The target is the Activator of Hsp90 ATPase homologue 1/2-like C-terminal domain-containing protein, from bacteria.

Target sequence: MPTTNVERFVGAPRANVFRALLDARSVRTWMVPDGMSSRVLEFDPRVGGRFRISLTYDRPTEAGKTTAHTDTFHGVFARLVPDREVVQTVEFETEDPDLRGEMTVTYTLVDAPGGTTVTARHENLPPGLSPRDNETGFRMALAKLARLNERAAED

Starting binder, a nanobody numbered sequentially: DVQLVESGGGLVQAGGSLGLSCAASGTILSSYPVGWYRQAPGKQREMVATSYITGRIEYADSAKGRFTISRDNAKNTVYLQMNSLKPEDTAVYYCNYKTYGMFMPDEHYWGQGTQVTVSS

A model of the two together, with the target as the first chain:
């Protein structure tokens, strides 16, 4: 079962980064690739709470994982350690048997000079998902997380 | 730079066979879904065959039983064997690969194409 790890420095305190991981408006902003739009359909950020997010391509495509135009996924918040860790289960809503199955994403927050190092560990990747593309996607998302928190600090 | 180069097209009589190949450079095809698409004059590009990372294969209805997709990972190459060709198979044939990540847009990347012409 492939595992990917991606790390990003964020110029903001752990508490701010932790809040952005658990705030639906923030998630709608950072957890979306360029060229797509996000809808946060369910988001109950407590242990055992559910989430469901739908990413829609801005232009028509035949490449979506849920429909030709969307990637929808859901899961639960499995563990929350204040200002340190968020663990989520994640599952694509898909008819593609190569993308089925429960994954785990762990965000770990560690103090660093001038901010926070965020590590996203993604485990149990389905066999049809490219680990290389998955790392690229997480790097892009964490870069947006960093900008969101760093812009908020300037305001 | 990523390049996908198709070859093997040409003119063939109805009922005949052609083997297409697509050699890739700048990427590793075994890491992606790869496929063959075709576009006839005045028509939209359509999927012909897709080989997924897991080894699962999908064919268009028009190709089932006549066409076979295969890979040679050592040569970073994907093939399409086309048998029992019909005039309706006349088209430019493209190979492609598709990105497939969670927070990355899934996009197709295309070769230049190779012409297949099936005479009646």
């Amino acid at each position: 079962m492939p595992t990917t790890n991606v790390e990003r420095f964020v110029g903001a305190p752990r508490a701010n980064v932790f809040r952005a991981l658990l705030d639906a408006r923030s998630v709608r902003t950072w957890m979306v690739p360029d060229g797509m739009s996000s809808r946060v359909l369910e988001f109950d950020p407590r242990v055992g709470g559910r989430f469901r997010i739908s990413l829609t391509y801005d232009r028509p495509t035949e490449a979506g994982k849920t429909t030709a135009h969307t990637d929808t996924f859901h899961g639960v918040f499995a563990r929350l350690v204040p200002d340190r860790e968020v663990v989520q289960t994640v599952e694509f809503e898909t008819e593609d048997p190569d993308l089925r199955g429960e994954m785990t994403v762990t965000y770990t927050l560690v103090d660093a000079p001038g901010g926070t190092t965020v590590t996203a560990r993604h485990e149990n990747l389905p066999p049809g998902l490219s680990p290389r593309d998955n790392e690229t996607g997480f790097r892009m998302a964490l870069a947006k997380l960093a900008r969101l928190n760093e812009r908020a600090a300037e305001d | 730079d990523v390049q996908l180069v198709e070859s093997g097209g040409g003119l063939v009589q109805a009922g005949g066979s052609l083997g297409l190949s697509c050699a890739a450079s700048g990427t590793i095809l075994s890491s992606y879904p790869v496929g063959w698409y075709r576009q006839a004059p005045g028509k939209q590009r359509e999927m012909v065959a897709t080989s997924y990372i897991t080894g699962r294969i999908e064919y268009a209805d028009s190709a089932k039983g006549r066409f076979t997709i295969s890979r040679d990972n050592a040569k970073n190459t994907v093939y399409l064997q086309m048998n029992s060709l019909k005039p309706e198979d006349t088209a430019v044939y493209y190979c492609n690969y598709k990105t497939y990540g969670m927070f990355m847009p899934d996009e197709h990347y295309w070769g230049q194409g190779t012409q297949v012409t099936v005479s009646s």

Every structure and effect on binding described here comes from prediction, not laboratory measurement.

Q: With Phe103Leu and Glu107Arg in CDR3, is the binder predicted to hold onto the target as well as before?

A: Yes, and even better, so this design becomes the reference. Leu103 fills the same hydrophobic site as phenylalanine, against the target's Met31, Phe73, Gly137 and Phe138. Arg107 only grazes the target's Asp133, though replacing a negative charge there may help. Neither substitution can be credited alone.

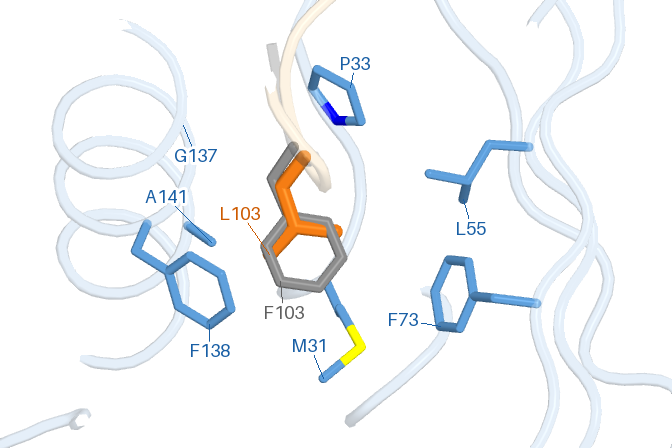
Phe103Leu by the target's Met31, Phe73 and Phe138, with the old side chain gray, the new one orange and target residues blue. Only one of the repeated predictions is pictured each time, with dashes for its possible hydrogen bonds; a bond that most other predictions lack is treated as absent in the text.

Q: Do Thr99Ser and Leu103Phe in CDR3 compromise predicted binding?

A: No, it stays about the same, and the reference stands. Serine preserves threonine's hydrogen bond to the target's Asp133, and phenylalanine touches the same residues as leucine, suggesting that either fits.

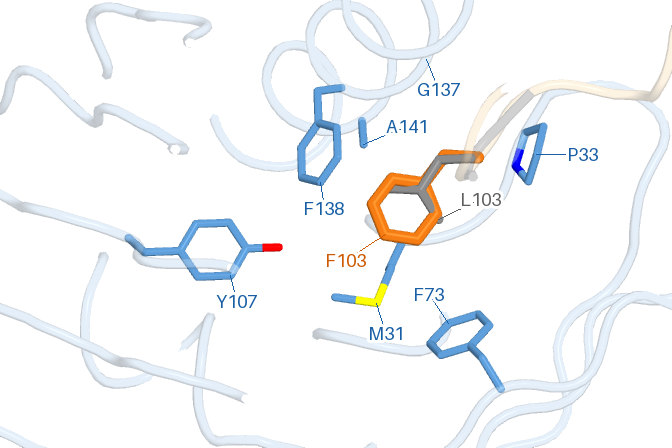
Leu103Phe near the target's Met31, Phe73 and Phe138.

Q: Do Tyr100Trp, Gly101Phe, Leu103Tyr and Asp106Arg, all in CDR3, improve modelled binding?

A: No, it is far worse, and no reliable complex emerges. In the reference, Tyr100 and Gly101 make backbone hydrogen bonds to the target's Ser130 and Lys65, respectively, and Asp106 forms a salt bridge with that lysine. Added bulk or the charge reversal could disrupt this arrangement.

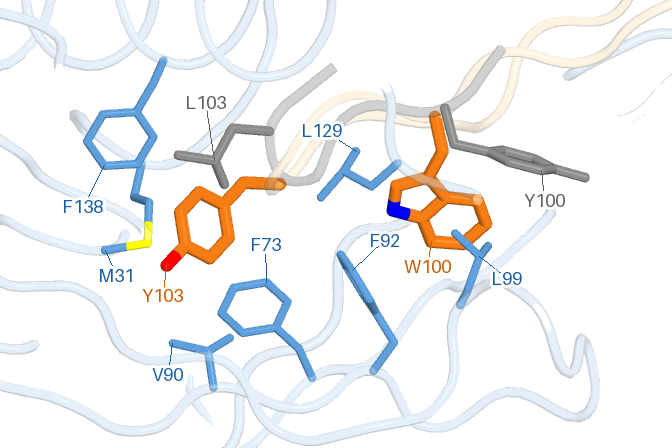
Leu103Tyr and Tyr100Trp among the target's Met31, Phe73, Leu99 and Leu129.

Q: Briefly, what do Thr99Ser and Met104Phe in CDR3 do to predicted binding?

A: They improve it, giving a new reference. Ser99 keeps the hydrogen bond to the target's Asp133. Met104 lay against the target's Thr136 and Gly137, and Phe104 also reaches Asp133 and Met140, though a backbone bond to Lys65 disappears. The broader packing may explain the gain.

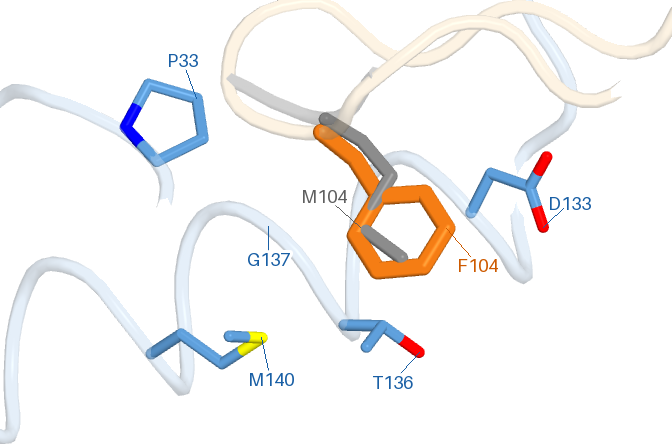
Met104Phe beside the target's Asp133, Thr136, Gly137 and Met140.

Q: Would a design with Ser99His and Met102Val in CDR3 be expected to outcompete the reference?

A: No, it would plausibly lose badly, as the model cannot place it confidently. Met102 reaches into a pocket formed by the target's Phe73, Val90, Phe92, His122 and Phe138, which short, branched valine probably cannot fill. Histidine may also break Ser99's bond to the target's Asp133.

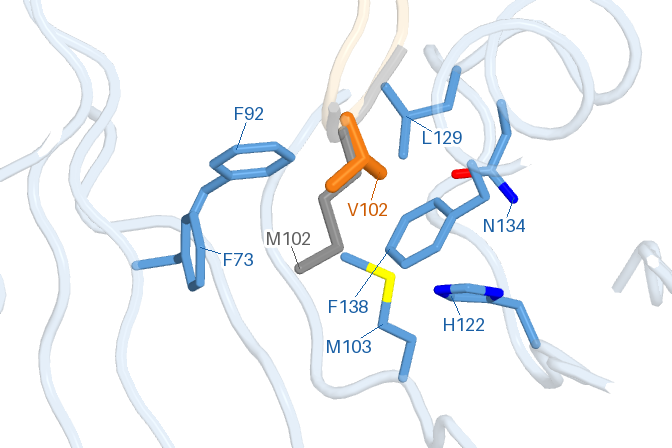
Met102Val amid the target's Phe73, Phe92, His122 and Phe138.

Q: With Gly101Arg and Phe104Tyr in CDR3, does the modelled binder hold on as well as before?

A: No, it holds on far less well, with no dependable binding geometry. Tyrosine merely adds a hydroxyl to the ring lying on the target's Thr136 and Met140. Arginine seems the likelier problem, putting a long, positive side chain where glycine's backbone bonds to the target's Lys65.

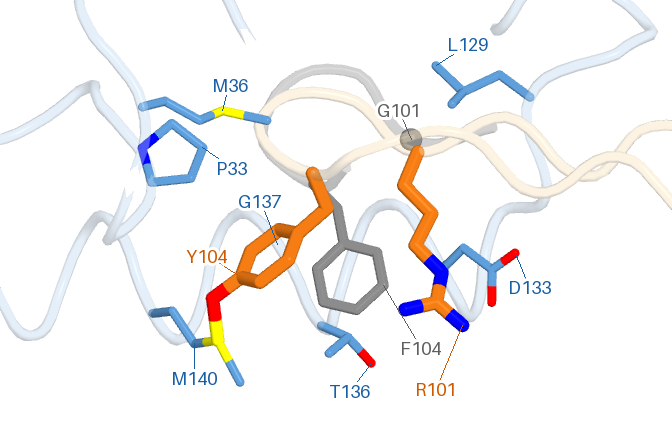
Phe104Tyr and Gly101Arg near the target's Leu129, Asp133, Thr136 and Met140.

Q: Do Tyr100Trp and Leu103Tyr in CDR3 compromise predicted binding?

A: Yes, severely, and the binder's placement is uncertain. Tyr100 fits among the target's Lys65, Leu99, Gly128 and Leu129, where tryptophan may be too wide. Tyr103 would also bring a polar hydroxyl into leucine's hydrophobic site.

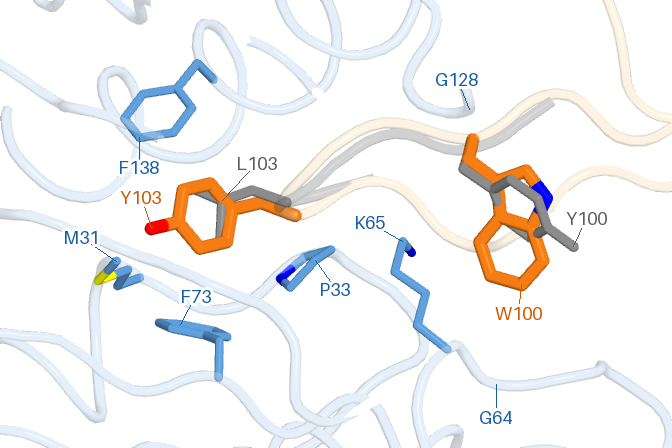
Tyr100Trp and Leu103Tyr with the target's Met31, Lys65, Gly128 and Phe138.

Q: Do Ser99Arg and Gly101Asp in CDR3 strengthen computed binding?

A: No, it is much weaker, with no convincing complex. Arginine might seem a natural partner for the target's Asp133, but little Ser99 already bonds to it and space may be tight. Losing Gly101 could also strain the loop where its backbone meets the target's Lys65.

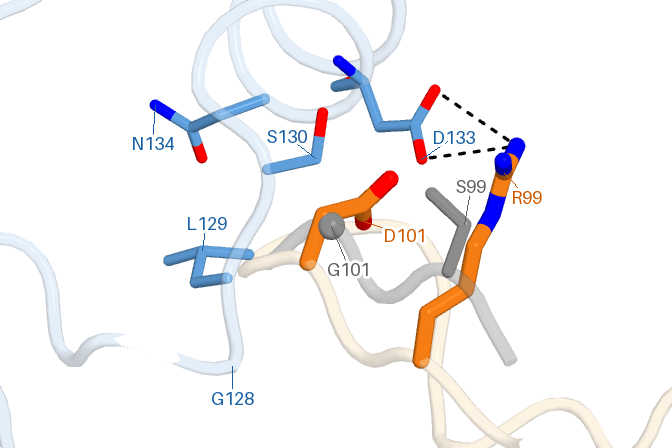
Gly101Asp and Ser99Arg by the target's Ser130, Asp133 and Asn134.

Q: In short, how do Tyr100Arg and Leu103Tyr in CDR3 affect predicted binding?

A: They impair it, so the reference stays. The binder's Arg100 keeps the backbone bond to the target's Ser130 and adds a salt bridge with Asp96. Tyr103 occupies the hydrophobic site, perhaps at a cost for burying its hydroxyl, while Ser99 loses its bond to the target's Asp133. Since Tyr103 can be placed here, tryptophan looks more suspect in the Tyr100Trp designs.

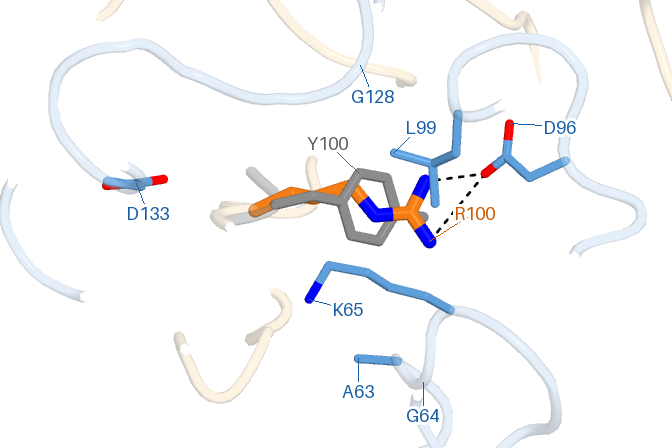
Tyr100Arg near the target's Lys65, Asp96, Leu99 and Asp133.

Q: Would a design with Arg56Glu in CDR2 and Tyr100Arg in CDR3 be expected to outcompete the reference?

A: Yes, plausibly by a wide margin, and it becomes the reference. Glu56 still rests on the target's Pro97 but adds a salt bridge to the target's Arg100, replacing a like charge with an opposite one. The binder's own Arg100 pairs with the target's Asp96 and hydrogen bonds to the backbone of Gly128. Matching these charges probably drives the gain, and the previous design's setback now points toward Tyr103.

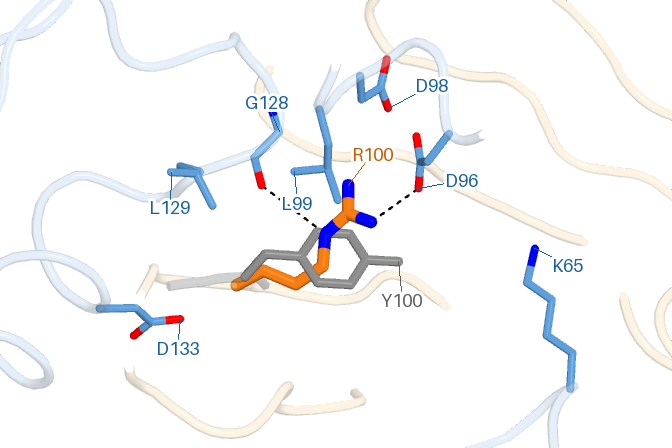
Tyr100Arg among the target's Asp96, Leu99, Gly128 and Asp133.

Q: With Ser31Lys in CDR1, Tyr52His in CDR2, and Gly101Asp and Pro105Val in CDR3, is the binder predicted to hold on as well?

A: No, far less well. Asp101 presses against the target's Asp133, bringing like charges together, and the binder's Arg100 loses bonds to the target's Gly128 and Asp133. His52 gains a hydrogen bond to the target's Asp98 but leaves Asp96, Val105 loses the target's Tyr57, and Lys31 hardly engages. Every design replacing Gly101 has fared badly, though always alongside other substitutions.

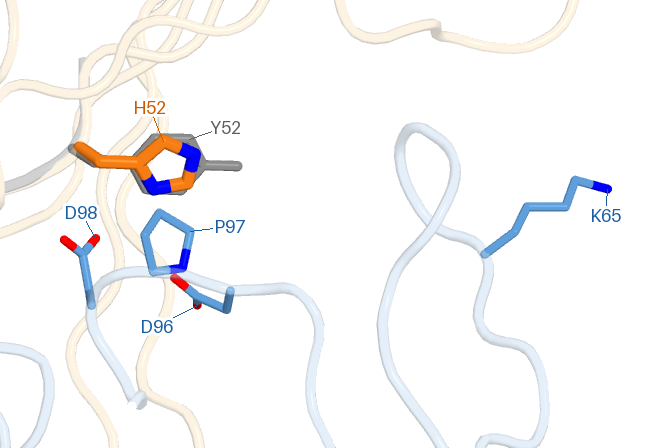
Tyr52His beside the target's Asp96, Pro97 and Asp98.

Q: Do Phe104Leu and Asp106Thr in CDR3 compromise modelled binding?

A: No, it is essentially intact, and the reference is unchanged. Leucine covers the target's Asp133, Thr136 and Gly137, as phenylalanine does. Thr106 retains the backbone bond to the target's Tyr57 and adds hydrogen bonds to Tyr57 and Ala63, without net benefit. Neither the ring nor the charge appears essential.

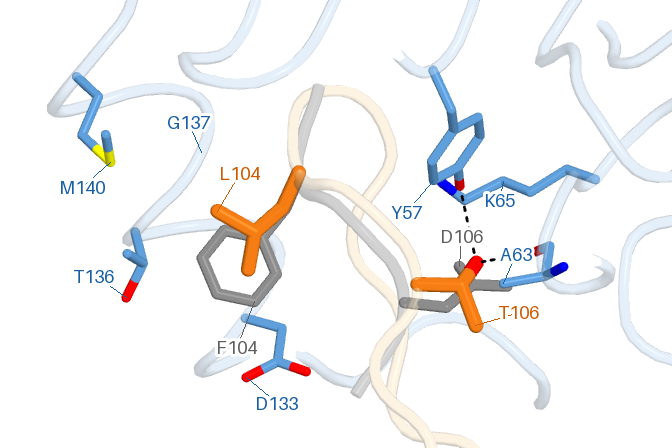
Phe104Leu and Asp106Thr with the target's Tyr57, Ala63, Asp133 and Thr136.

Q: Do Ser31Leu in CDR1, Thr54Val in CDR2, and Phe104Ser and Asp106Ile in CDR3 improve predicted binding?

A: Yes, it goes up, and all four carry forward. Ser104 trades packing for a hydrogen bond to the backbone of the target's Asp133. Ile106 keeps the backbone bond to the target's Tyr57 and adds packing against it, which suits a nonpolar side chain. The binder's Arg100 switches its salt bridge from the target's Asp96 to Asp71. Leu31 and Val54 leave their contacts unchanged, and no single substitution can claim the gain.

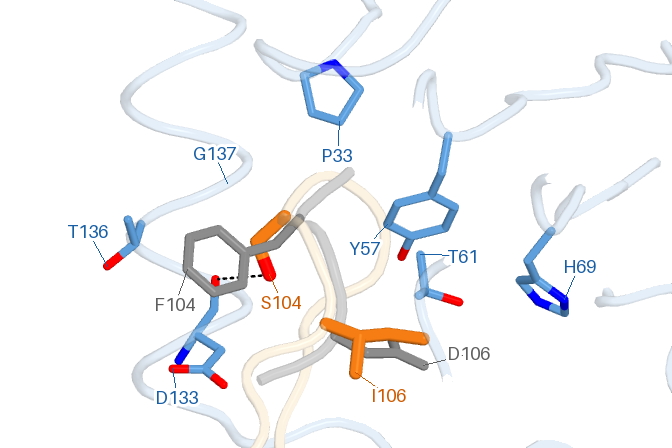
Phe104Ser and Asp106Ile near the target's Tyr57, Asp133 and Thr136.

Q: Briefly, what do Met102Tyr and Pro105Phe in CDR3 do to computed binding?

A: They impair it, and the reference holds. Tyr102 enters the pocket but exchanges the target's Phe92 for Met103, while Phe105 shifts from the target's Pro33 to Gly35, Met36 and Tyr57. Ser104's hydrogen bond and Ile106's packing both vanish, suggesting that the larger rings displace the loop.

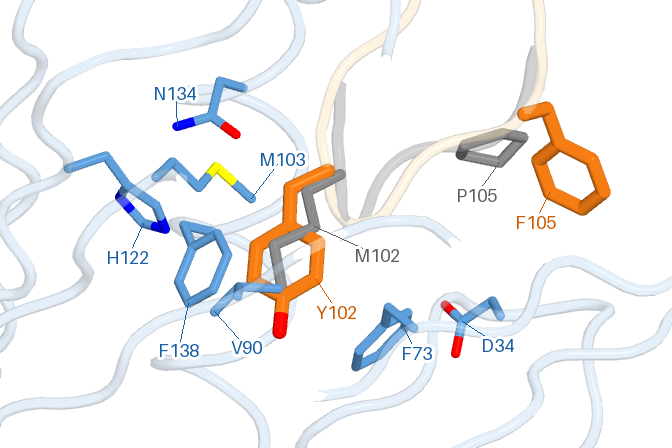
Met102Tyr and Pro105Phe with the target's Asp34, Phe73, Val90 and Met103.

Q: Would a design with Glu56Thr in CDR2 and Ile106Met in CDR3 be expected to outcompete the reference?

A: Plausibly not; they look evenly matched, so the reference stays. Thr56 gives up the salt bridge to the target's Arg100, and Met106 keeps only the backbone bond to the target's Tyr57. These losses do not explain the tie, but they hint that removing the binder's Arg56 mattered more than adding glutamate.

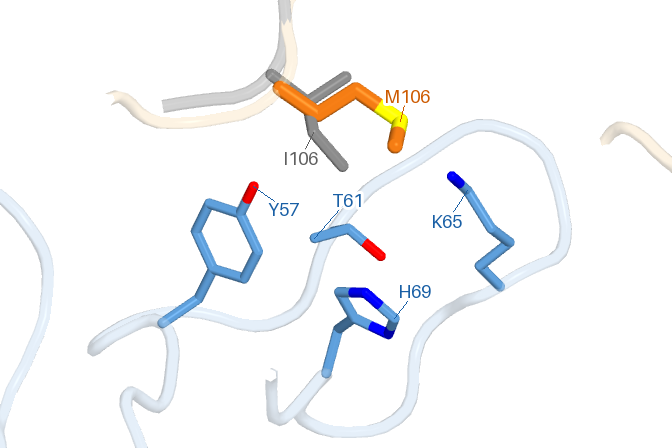
Ile106Met by the target's Tyr57, Thr61, Lys65 and His69.

The best design overall, predicted to bind far better than the start, carries Ser31Leu, Thr54Val, Arg56Glu, Thr99Ser, Tyr100Arg, Phe103Leu, Met104Ser, Asp106Ile and Glu107Arg.

Final sequence: DVQLVESGGGLVQAGGSLGLSCAASGTILSLYPVGWYRQAPGKQREMVATSYIVGEIEYADSAKGRFTISRDNAKNTVYLQMNSLKPEDTAVYYCNYKSRGMLSPIRHYWGQGTQVTVSS

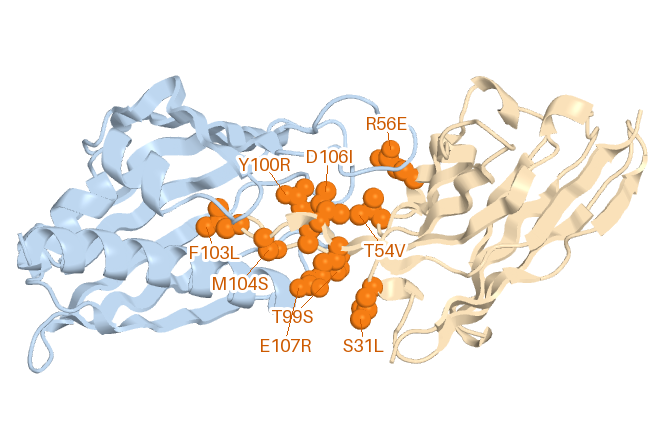
The final complex, with the target pale blue, the binder pale orange and side chains that differ from the start as orange spheres.

The predictions favor a CDR3 that fills the target's hydrophobic pocket with methionine at binder position 102 and leucine or phenylalanine at 103. Around that core, they favor serine or threonine at 99 for the target's Asp133, arginine at 100 for its Asp71 or Asp96, glycine at 101 and proline at 105. Positions 104 and 106 are more forgiving, with serine and isoleucine in the best design. CDR2 lies along the target's Asp96 to Asp98, with glutamate or threonine at binder position 56.

The modelled results argue against bulk at binder position 99, tryptophan at 100, any side chain at 101, valine or tyrosine at 102, tyrosine at 103 and arginine at 56. These substitutions were all assessed in combination, so each preference remains an inference.